A tyrosine juts from one of the target's helices, with the binder's second helix lying across its ring. Around it runs a strip of greasy side chains bordered by arginines. The target is a DUF5678 domain-containing protein from Chloroflexota, possibly just one domain of it, and the binder is a 71-residue minibinder. Every structure here, and every verdict on whether a change helps, hurts or leaves binding alone, comes from computation rather than measurement.

Here is the target: MTPIVLREESLIEAVNQAARQEGLDTAELVARAVRYYLAAYRQQRILIETDAWQRLDAQERARFEGRYVAVCHGQVVDSDPDQGELYRRIHDRYGNQSVLITPGGSQPATRYRIRSARR

And here is the starting design, our first lead: SMSAEELLEELLRELQRELENYRNFMRNGGDKGSEKAREIFERFMQPILMIIAFITALIEEMKRRRRRRSS

The two are predicted to dock like this:
Amino acid sequence: MTPIVLREESLIEAVNQAARQEGLDTAELVARAVRYYLAAYRQQRILIETDAWQRLDAQERARFEGRYVAVCHGQVVDSDPDQGELYRRIHDRYGNQSVLITPGGSQPATRYRIRSARR
Amino acid sequence: SMSAEELLEELLRELQRELENYRNFMRNGGDKGSEKAREIFERFMQPILMIIAFITALIEEMKRRRRRRSS
């Protein structure tokens, strides 16, 4: 009994035919399709992290005033005043994972804090 | 210089890494974040499982063809 095997074999045959029609190696066609799909998925993951950052209240965002933040899995996982340094650390640690890097803080809270504190 | 099997095995590792990212999302309270986040994960994650199964079958087919030619 091999119903699952028969399903994969039919798909393999269809992909081989598509690769022949496009003049591509089957593995290369599959790699292009999968990487296109993963790129689209990773972009959607960035939207998730953006939503998570925006859902923090302004007080929590203000704690990161003057810093860039890295958001992953719905949480701030790192921050640095230097965007380049933050990017390097995040790239080394997370690689291809979808990590949002965005300026921290709240524009209205930052303005009032600077003007009020510096008279 | 990468063989077809090596390319497919690299893709499989990449897909398995994304599956692990999903598991971490669920363990870290991903459903507490937003309904949009849950929808995006559920919408994309089942096709990843199907793609893993397909690439695994394709790798095994390539290995069977090579063994028959070597015999």

## Variant 1: N21D

We begin on the binder's first helix, where N21 rests against target Q97. N21D is favored by the calculation and becomes the current lead. The aspartate keeps that contact, forms a salt bridge with target R45 and hydrogen-bonds to H73. A negative charge probably suits this spot beside an arginine.

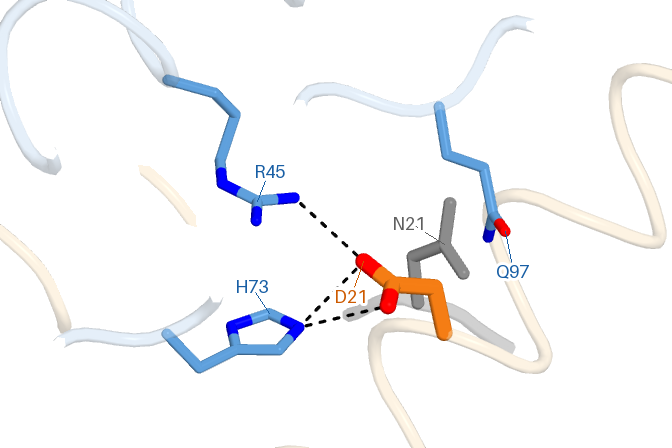
N21D with target R45, H73 and Q97, showing the old side chain in gray, the new one in orange and the target in blue. The close-ups each come from a single predicted structure, whose polar contacts are dashed; the text goes by what most predictions agree on, which may be fewer bonds.

## Variant 2: A4M and E18N

Binder A4, near the start of the first helix, grazes target D25 and A27, while E18 forms a salt bridge with target R42. The pair is strongly disfavored. The model cannot place this binder reliably, so we have no new contacts to read. Lost charge or added bulk could be responsible.

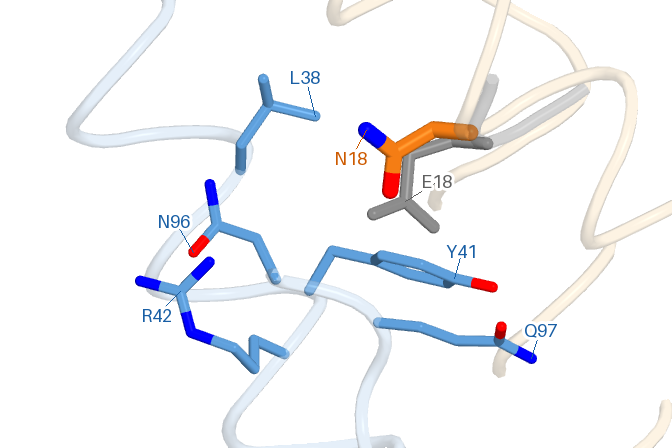
E18N near target L38, Y41 and R42.

## Variant 3: L11E and S34Y

Binder L11 lies against target V30, A31, V34 and R35, and S34, in the loop between the helices, has no lasting partner. The calculation is indifferent, and the lead stays. The glutamate loses V30 but pairs with R35, and the tyrosine reaches target A52 and G74. These gains may offset hydrophobic contacts lost elsewhere.

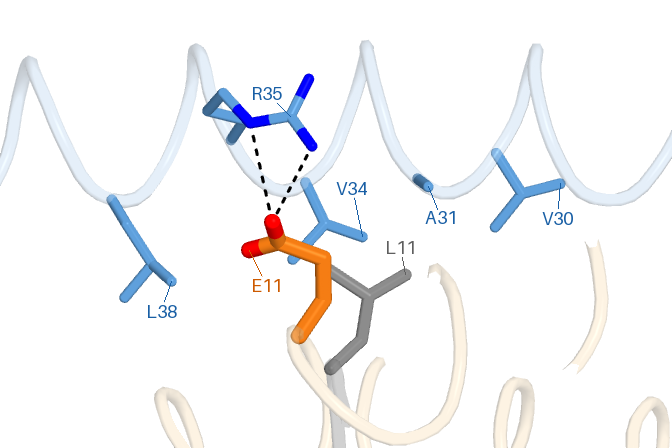
L11E among target V30, A31, V34 and R35.

## Variant 4: L7I and F25M

On the first helix, L7 touches target A27 and A31, and F25 touches target H73. Together the changes are disfavored. Isoleucine gives up A31, while methionine keeps H73 and adds R45. With contacts both gained and lost, the cause is unclear.

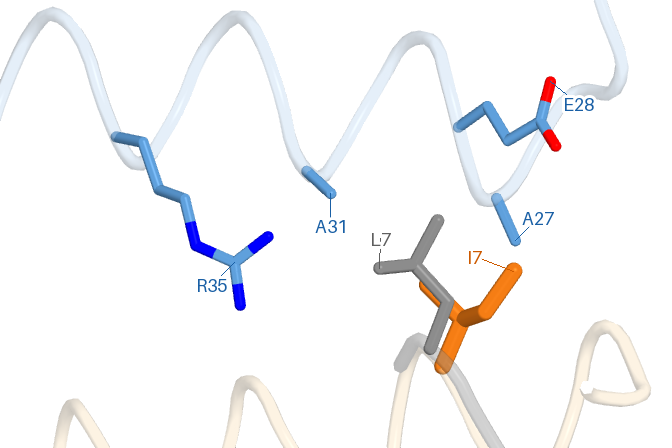
L7I beside target A27 and A31.

## Variant 5: L8N and I51V

Binder L8 sits against target A27 and V30, and I51, on the second helix, meets our tyrosine, target Y37. This variant is heavily disfavored. Asparagine only skims leucine's former partners, and valine leaves Y37 and just brushes target V34. A polar group and a shorter side chain probably both cover this greasy surface poorly.

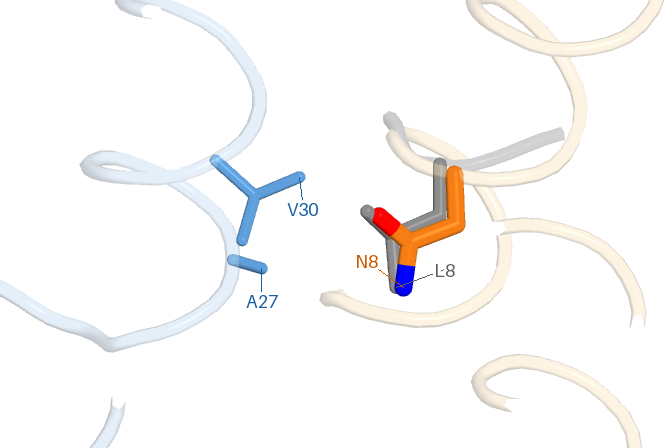
L8N beside target A27 and V30.

## Variant 6: N24M

Binder N24, late in the first helix, has no consistent contact with the target. The calculation rates N24M about level with the current lead, which we keep. Methionine reaches target H73, but binder R17 loses target Q97 and F54 loses V30, perhaps cancelling the gain.

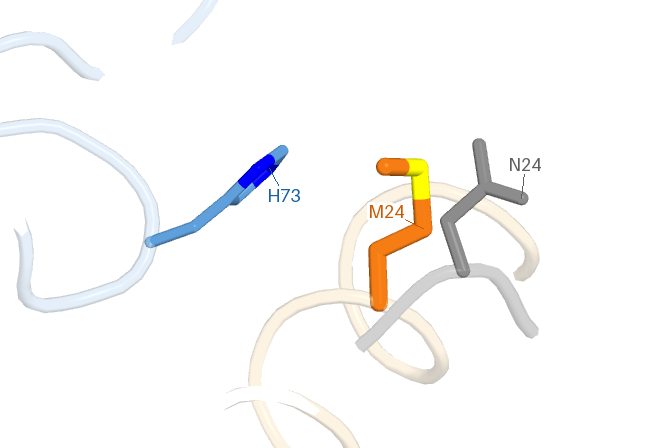
N24M next to target H73.

## Variant 7: F25T and A57V

Binder F25 leans on target H73, and A57, far along the second helix, on target E8. The calculation disfavors the combination. Threonine keeps H73 and hydrogen-bonds to target R45, while valine leaves E8 and hardly reaches I12. Both residues branch close to the backbone, which helices tend to dislike, so either may contribute.

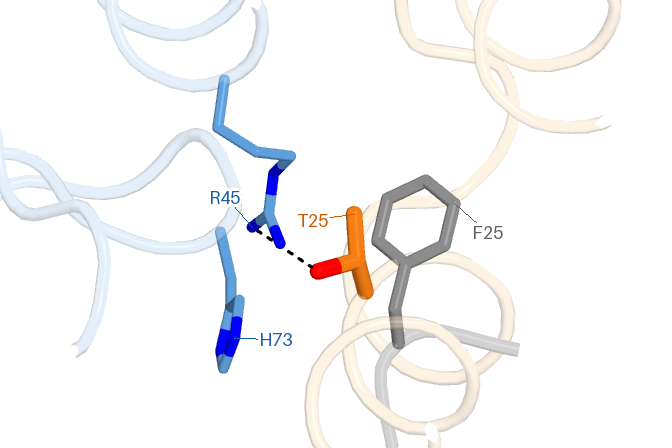
F25T with target R45 and H73.

## Variant 8: E14A and P47A

Binder E14 touches target L38, forms a salt bridge with R42 and hydrogen-bonds to N96. P47, within the second helix, brushes target Y37. The result is strongly disfavored. Alanine 47 settles against Y37, but alanine 14 holds on to nothing. Losing the glutamate's interactions is the likelier cause, though it is not tested alone.

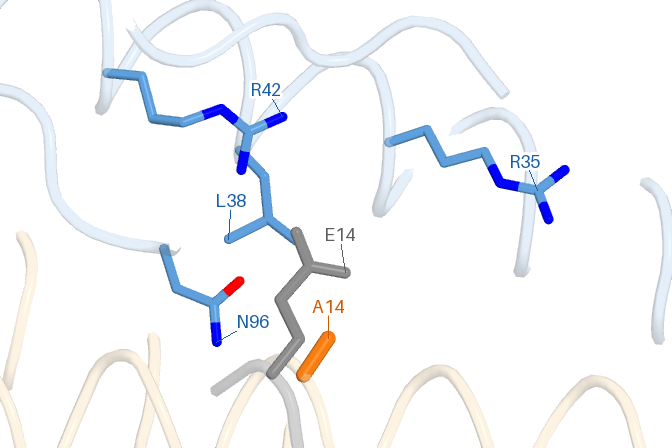
E14A near target L38, R42 and N96.

## Variant 9: A4T and F25M

Binder A4 lightly meets target D25 and A27, and F25 contacts target H73. Here the calculation comes down heavily against the pair. Threonine sits against A27 and methionine retains H73, so the contacts do little to explain such a large drop.

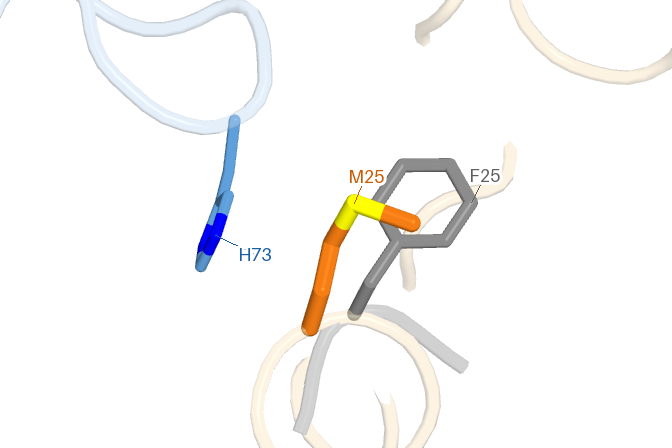
F25M beside target H73.

## Variant 10: L11S and F54Y

Binder L11 covers target V30, A31, V34 and R35. On the second helix, F54 fills a patch formed by the target's L11, I12, V15 and V30. This variant is neither favored nor disfavored, and the lead stands. Serine keeps only V34, while tyrosine preserves the whole patch. Binder position 11 seems more forgiving than its contacts suggest.

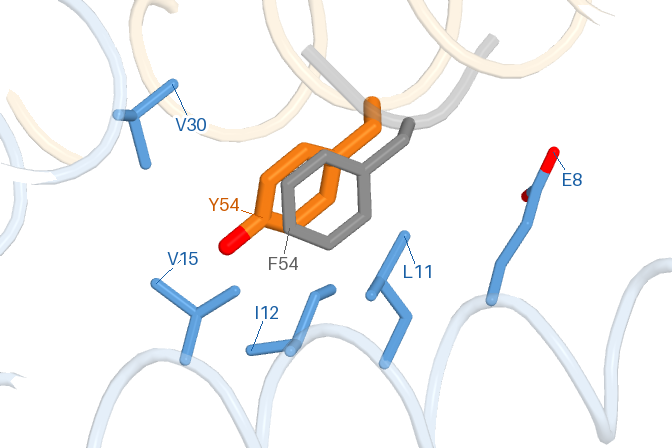
F54Y against target L11, I12, V15 and V30.

## Variant 11: N24M and P47G

Binder N24 lacks a regular partner, and P47 only grazes target Y37. The calculation favors this pair, and both changes enter the current lead. Methionine meets target H73, and glycine still just grazes Y37. Nearby, binder F25 gains target I48 and K32 gains A52.

N24M alone was neutral, which points to P47G or the combination. Proline disrupts a helix's backbone hydrogen bonding, so removing it may let the binder settle differently.

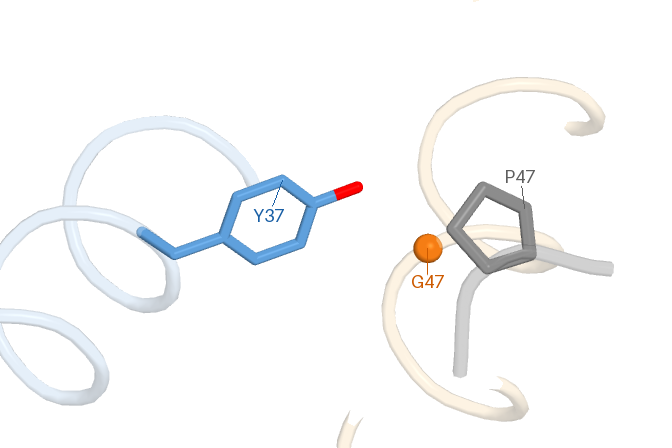
P47G next to target Y37.

## Variant 12: I48M

The binder's I48, on its second helix, rests on target Y37 and Y41. I48M is disfavored. Methionine keeps both tyrosines and adds target L38, but binder I51 loses V34, and K32 loses A52 and G74. The compact isoleucine may seat the binder better than a longer, more flexible side chain.

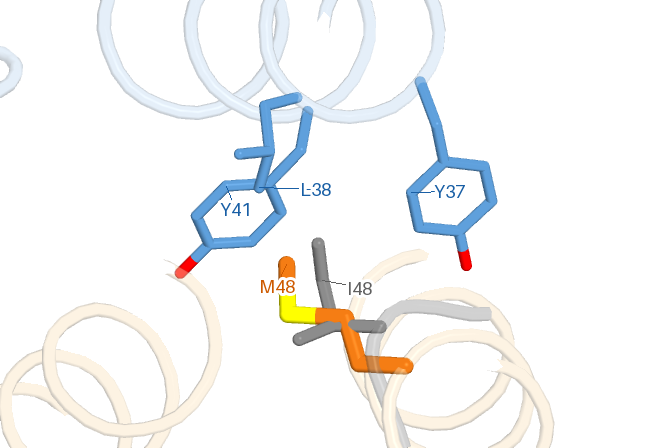
Binder I48M with target Y37, L38 and Y41.

## Variant 13: F25M and G33I

Binder F25 now touches target I48, E49 and H73, while G33, in the loop, skims target D51 and R55. This variant is favored and takes over as the current lead, with both changes. Methionine keeps phenylalanine's partners and adds R45. Isoleucine lies against target I48 and A52.

F25M appeared earlier in disfavored pairs, so the new hydrophobic contact from the loop is the more tempting explanation, but neither change is isolated.

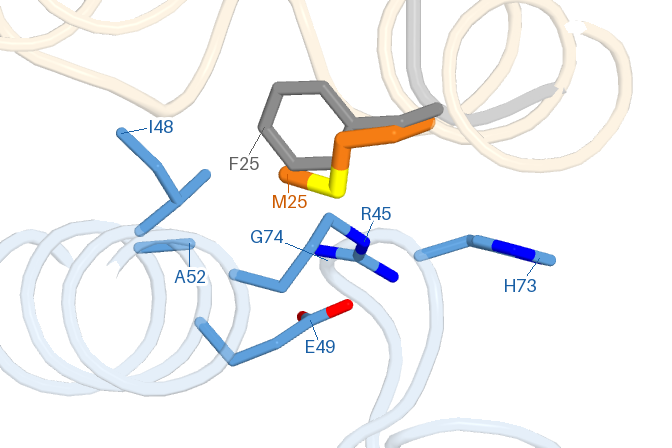
F25M among target R45, I48, E49 and H73.

## Variant 14: M25E and N28Y

Binder M25 contacts target R45, I48, E49 and H73, and N28, a turn further on, brushes H73 and Q75. The calculation disfavors these changes. Tyrosine finds no stable partner. Glutamate hydrogen-bonds to H73 and pairs with R45, but loses target I48 and E49, and binder D21 loses its own bridge to R45. The acids may be competing for one arginine.

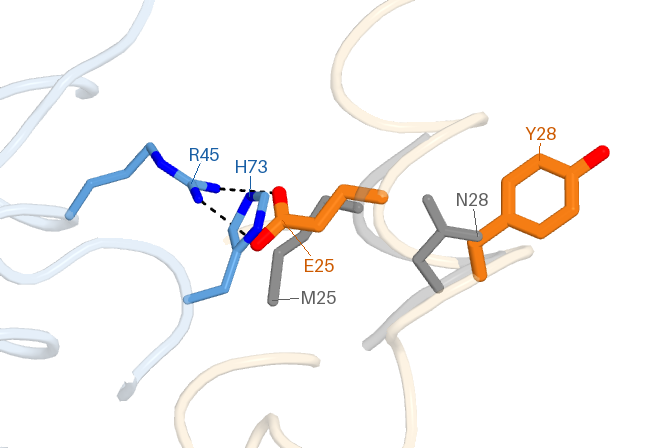
M25E and N28Y near target R45 and H73, with the old binder laid onto the new pose.

## Variant 15: K32E and F41Y

Binder K32, ending the first helix, hydrogen-bonds through its backbone to target R55 and also bonds to the backbone of G74. Binder F41 lies against target Y41, R45 and I48. The pair comes out disfavored. The new tyrosine keeps phenylalanine's partners, but glutamate loses both bonds and merely brushes target Q75, making the charge reversal the likelier cause.

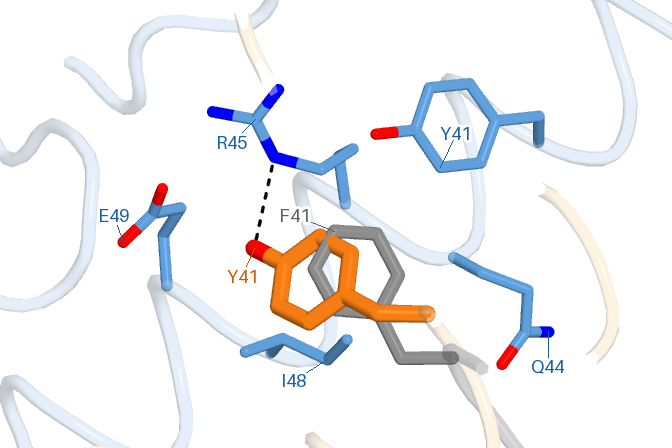
Binder F41Y against target Y41, R45 and I48.

## Variant 16: L7I

Binder L7 now touches target A27, E28 and A31. Tried alone, L7I makes little difference to the calculation, and we keep leucine. Isoleucine retains only A27, so the other contacts seem dispensable. This shifts suspicion in variant 4 toward F25M, although the lead has since changed.

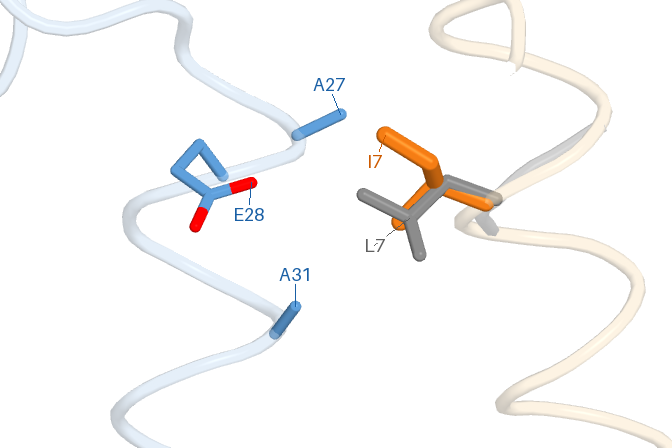
L7I beside target A27, E28 and A31.

## Variant 17: L15I and I48Q

Binder L15 covers target V34 and L38, and binder I48 spans target Y37 and Y41. This combination is disfavored. Isoleucine 15 loses V34, glutamine loses Y37, and binder M45 lets go of Y41. Thinner hydrophobic contact in the middle of the interface is a plausible reason, with the blame undivided.

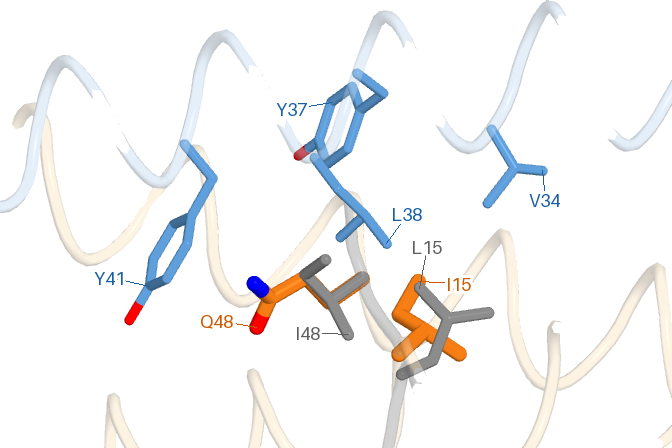
Binder I48Q and L15I with target V34, Y37, L38 and Y41.

## Variant 18: A37D

Binder A37, early in the second helix, sits against target D51. The calculation disfavors A37D. The aspartate touches target I48 but brings its negative charge close to D51. Binder S34 loses its backbone bond to D51, I33 loses A52, and K32 loses its bond to G74. Repulsion probably unsettles the neighboring loop.

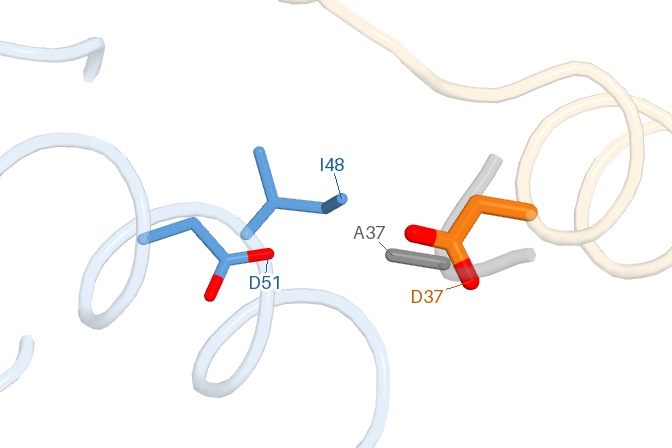
A37D near target I48 and D51.

## Variant 19: A4L and E14R

Binder A4 is in light contact with target D25 and A27, while E14 rests on target L38 and pairs with R42. The variant is strongly disfavored. Leucine fits against D25 and A27, but arginine loses the salt bridge and lands near the positive R35. Charge repulsion is a likely cause, though a larger residue 4 may also cost something.

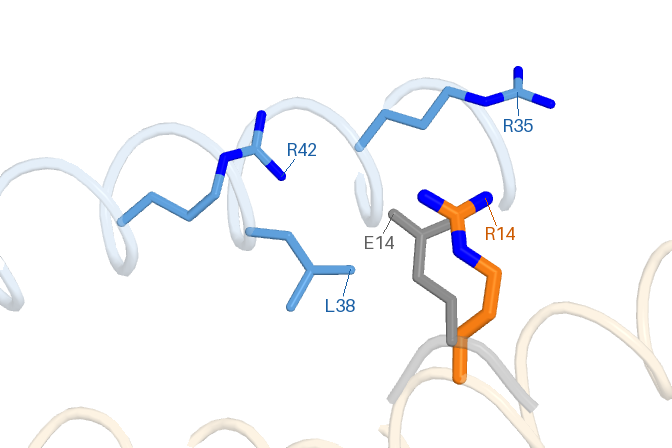
E14R near target R35, L38 and R42.

## What this target wants

The best design overall is variant 13, which the calculation strongly favors over the start, with a confidently predicted interface. It carries N21D, N24M, F25M, G33I and P47G.

Its sequence is: SMSAEELLEELLRELQRELEDYRMMMRNGGDKISEKAREIFERFMQGILMIIAFITALIEEMKRRRRRRSS

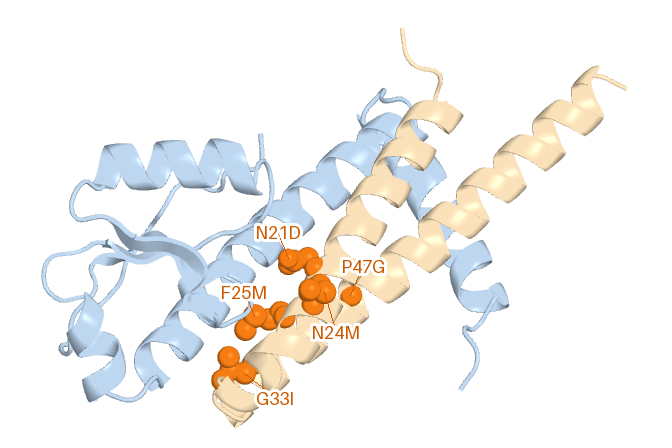
The final complex, with the target in pale blue, the binder in pale orange and side chains that differ from the start as orange spheres.

The predictions favor a hydrophobic center. Binder L8 and L15 cover target A27, V30, V34 and L38, while binder F44, I48 and I51 surround target Y37. At position 48, isoleucine is preferred even to methionine. An aromatic ring at 54 fills the patch around target I12 and V15, and positions 7 and 11 appear tolerant.

Along the border, they favor acids at binder positions 14, 18 and 21, facing target R42 and R45, with position 21 the only one tested alone. Around the loop, the preferred design has methionines at 24 and 25 against target H73, lysine at 32 bonding to G74, and isoleucine at 33 on target I48 and A52. It also has glycine in place of proline at 47.

The predictions argue against an acid at binder position 37, next to target D51. More tentatively, since these changes came in pairs, they discourage an acid at 25 or 32, a positive charge at 14, polar residues in the hydrophobic center and anything larger than alanine at 4.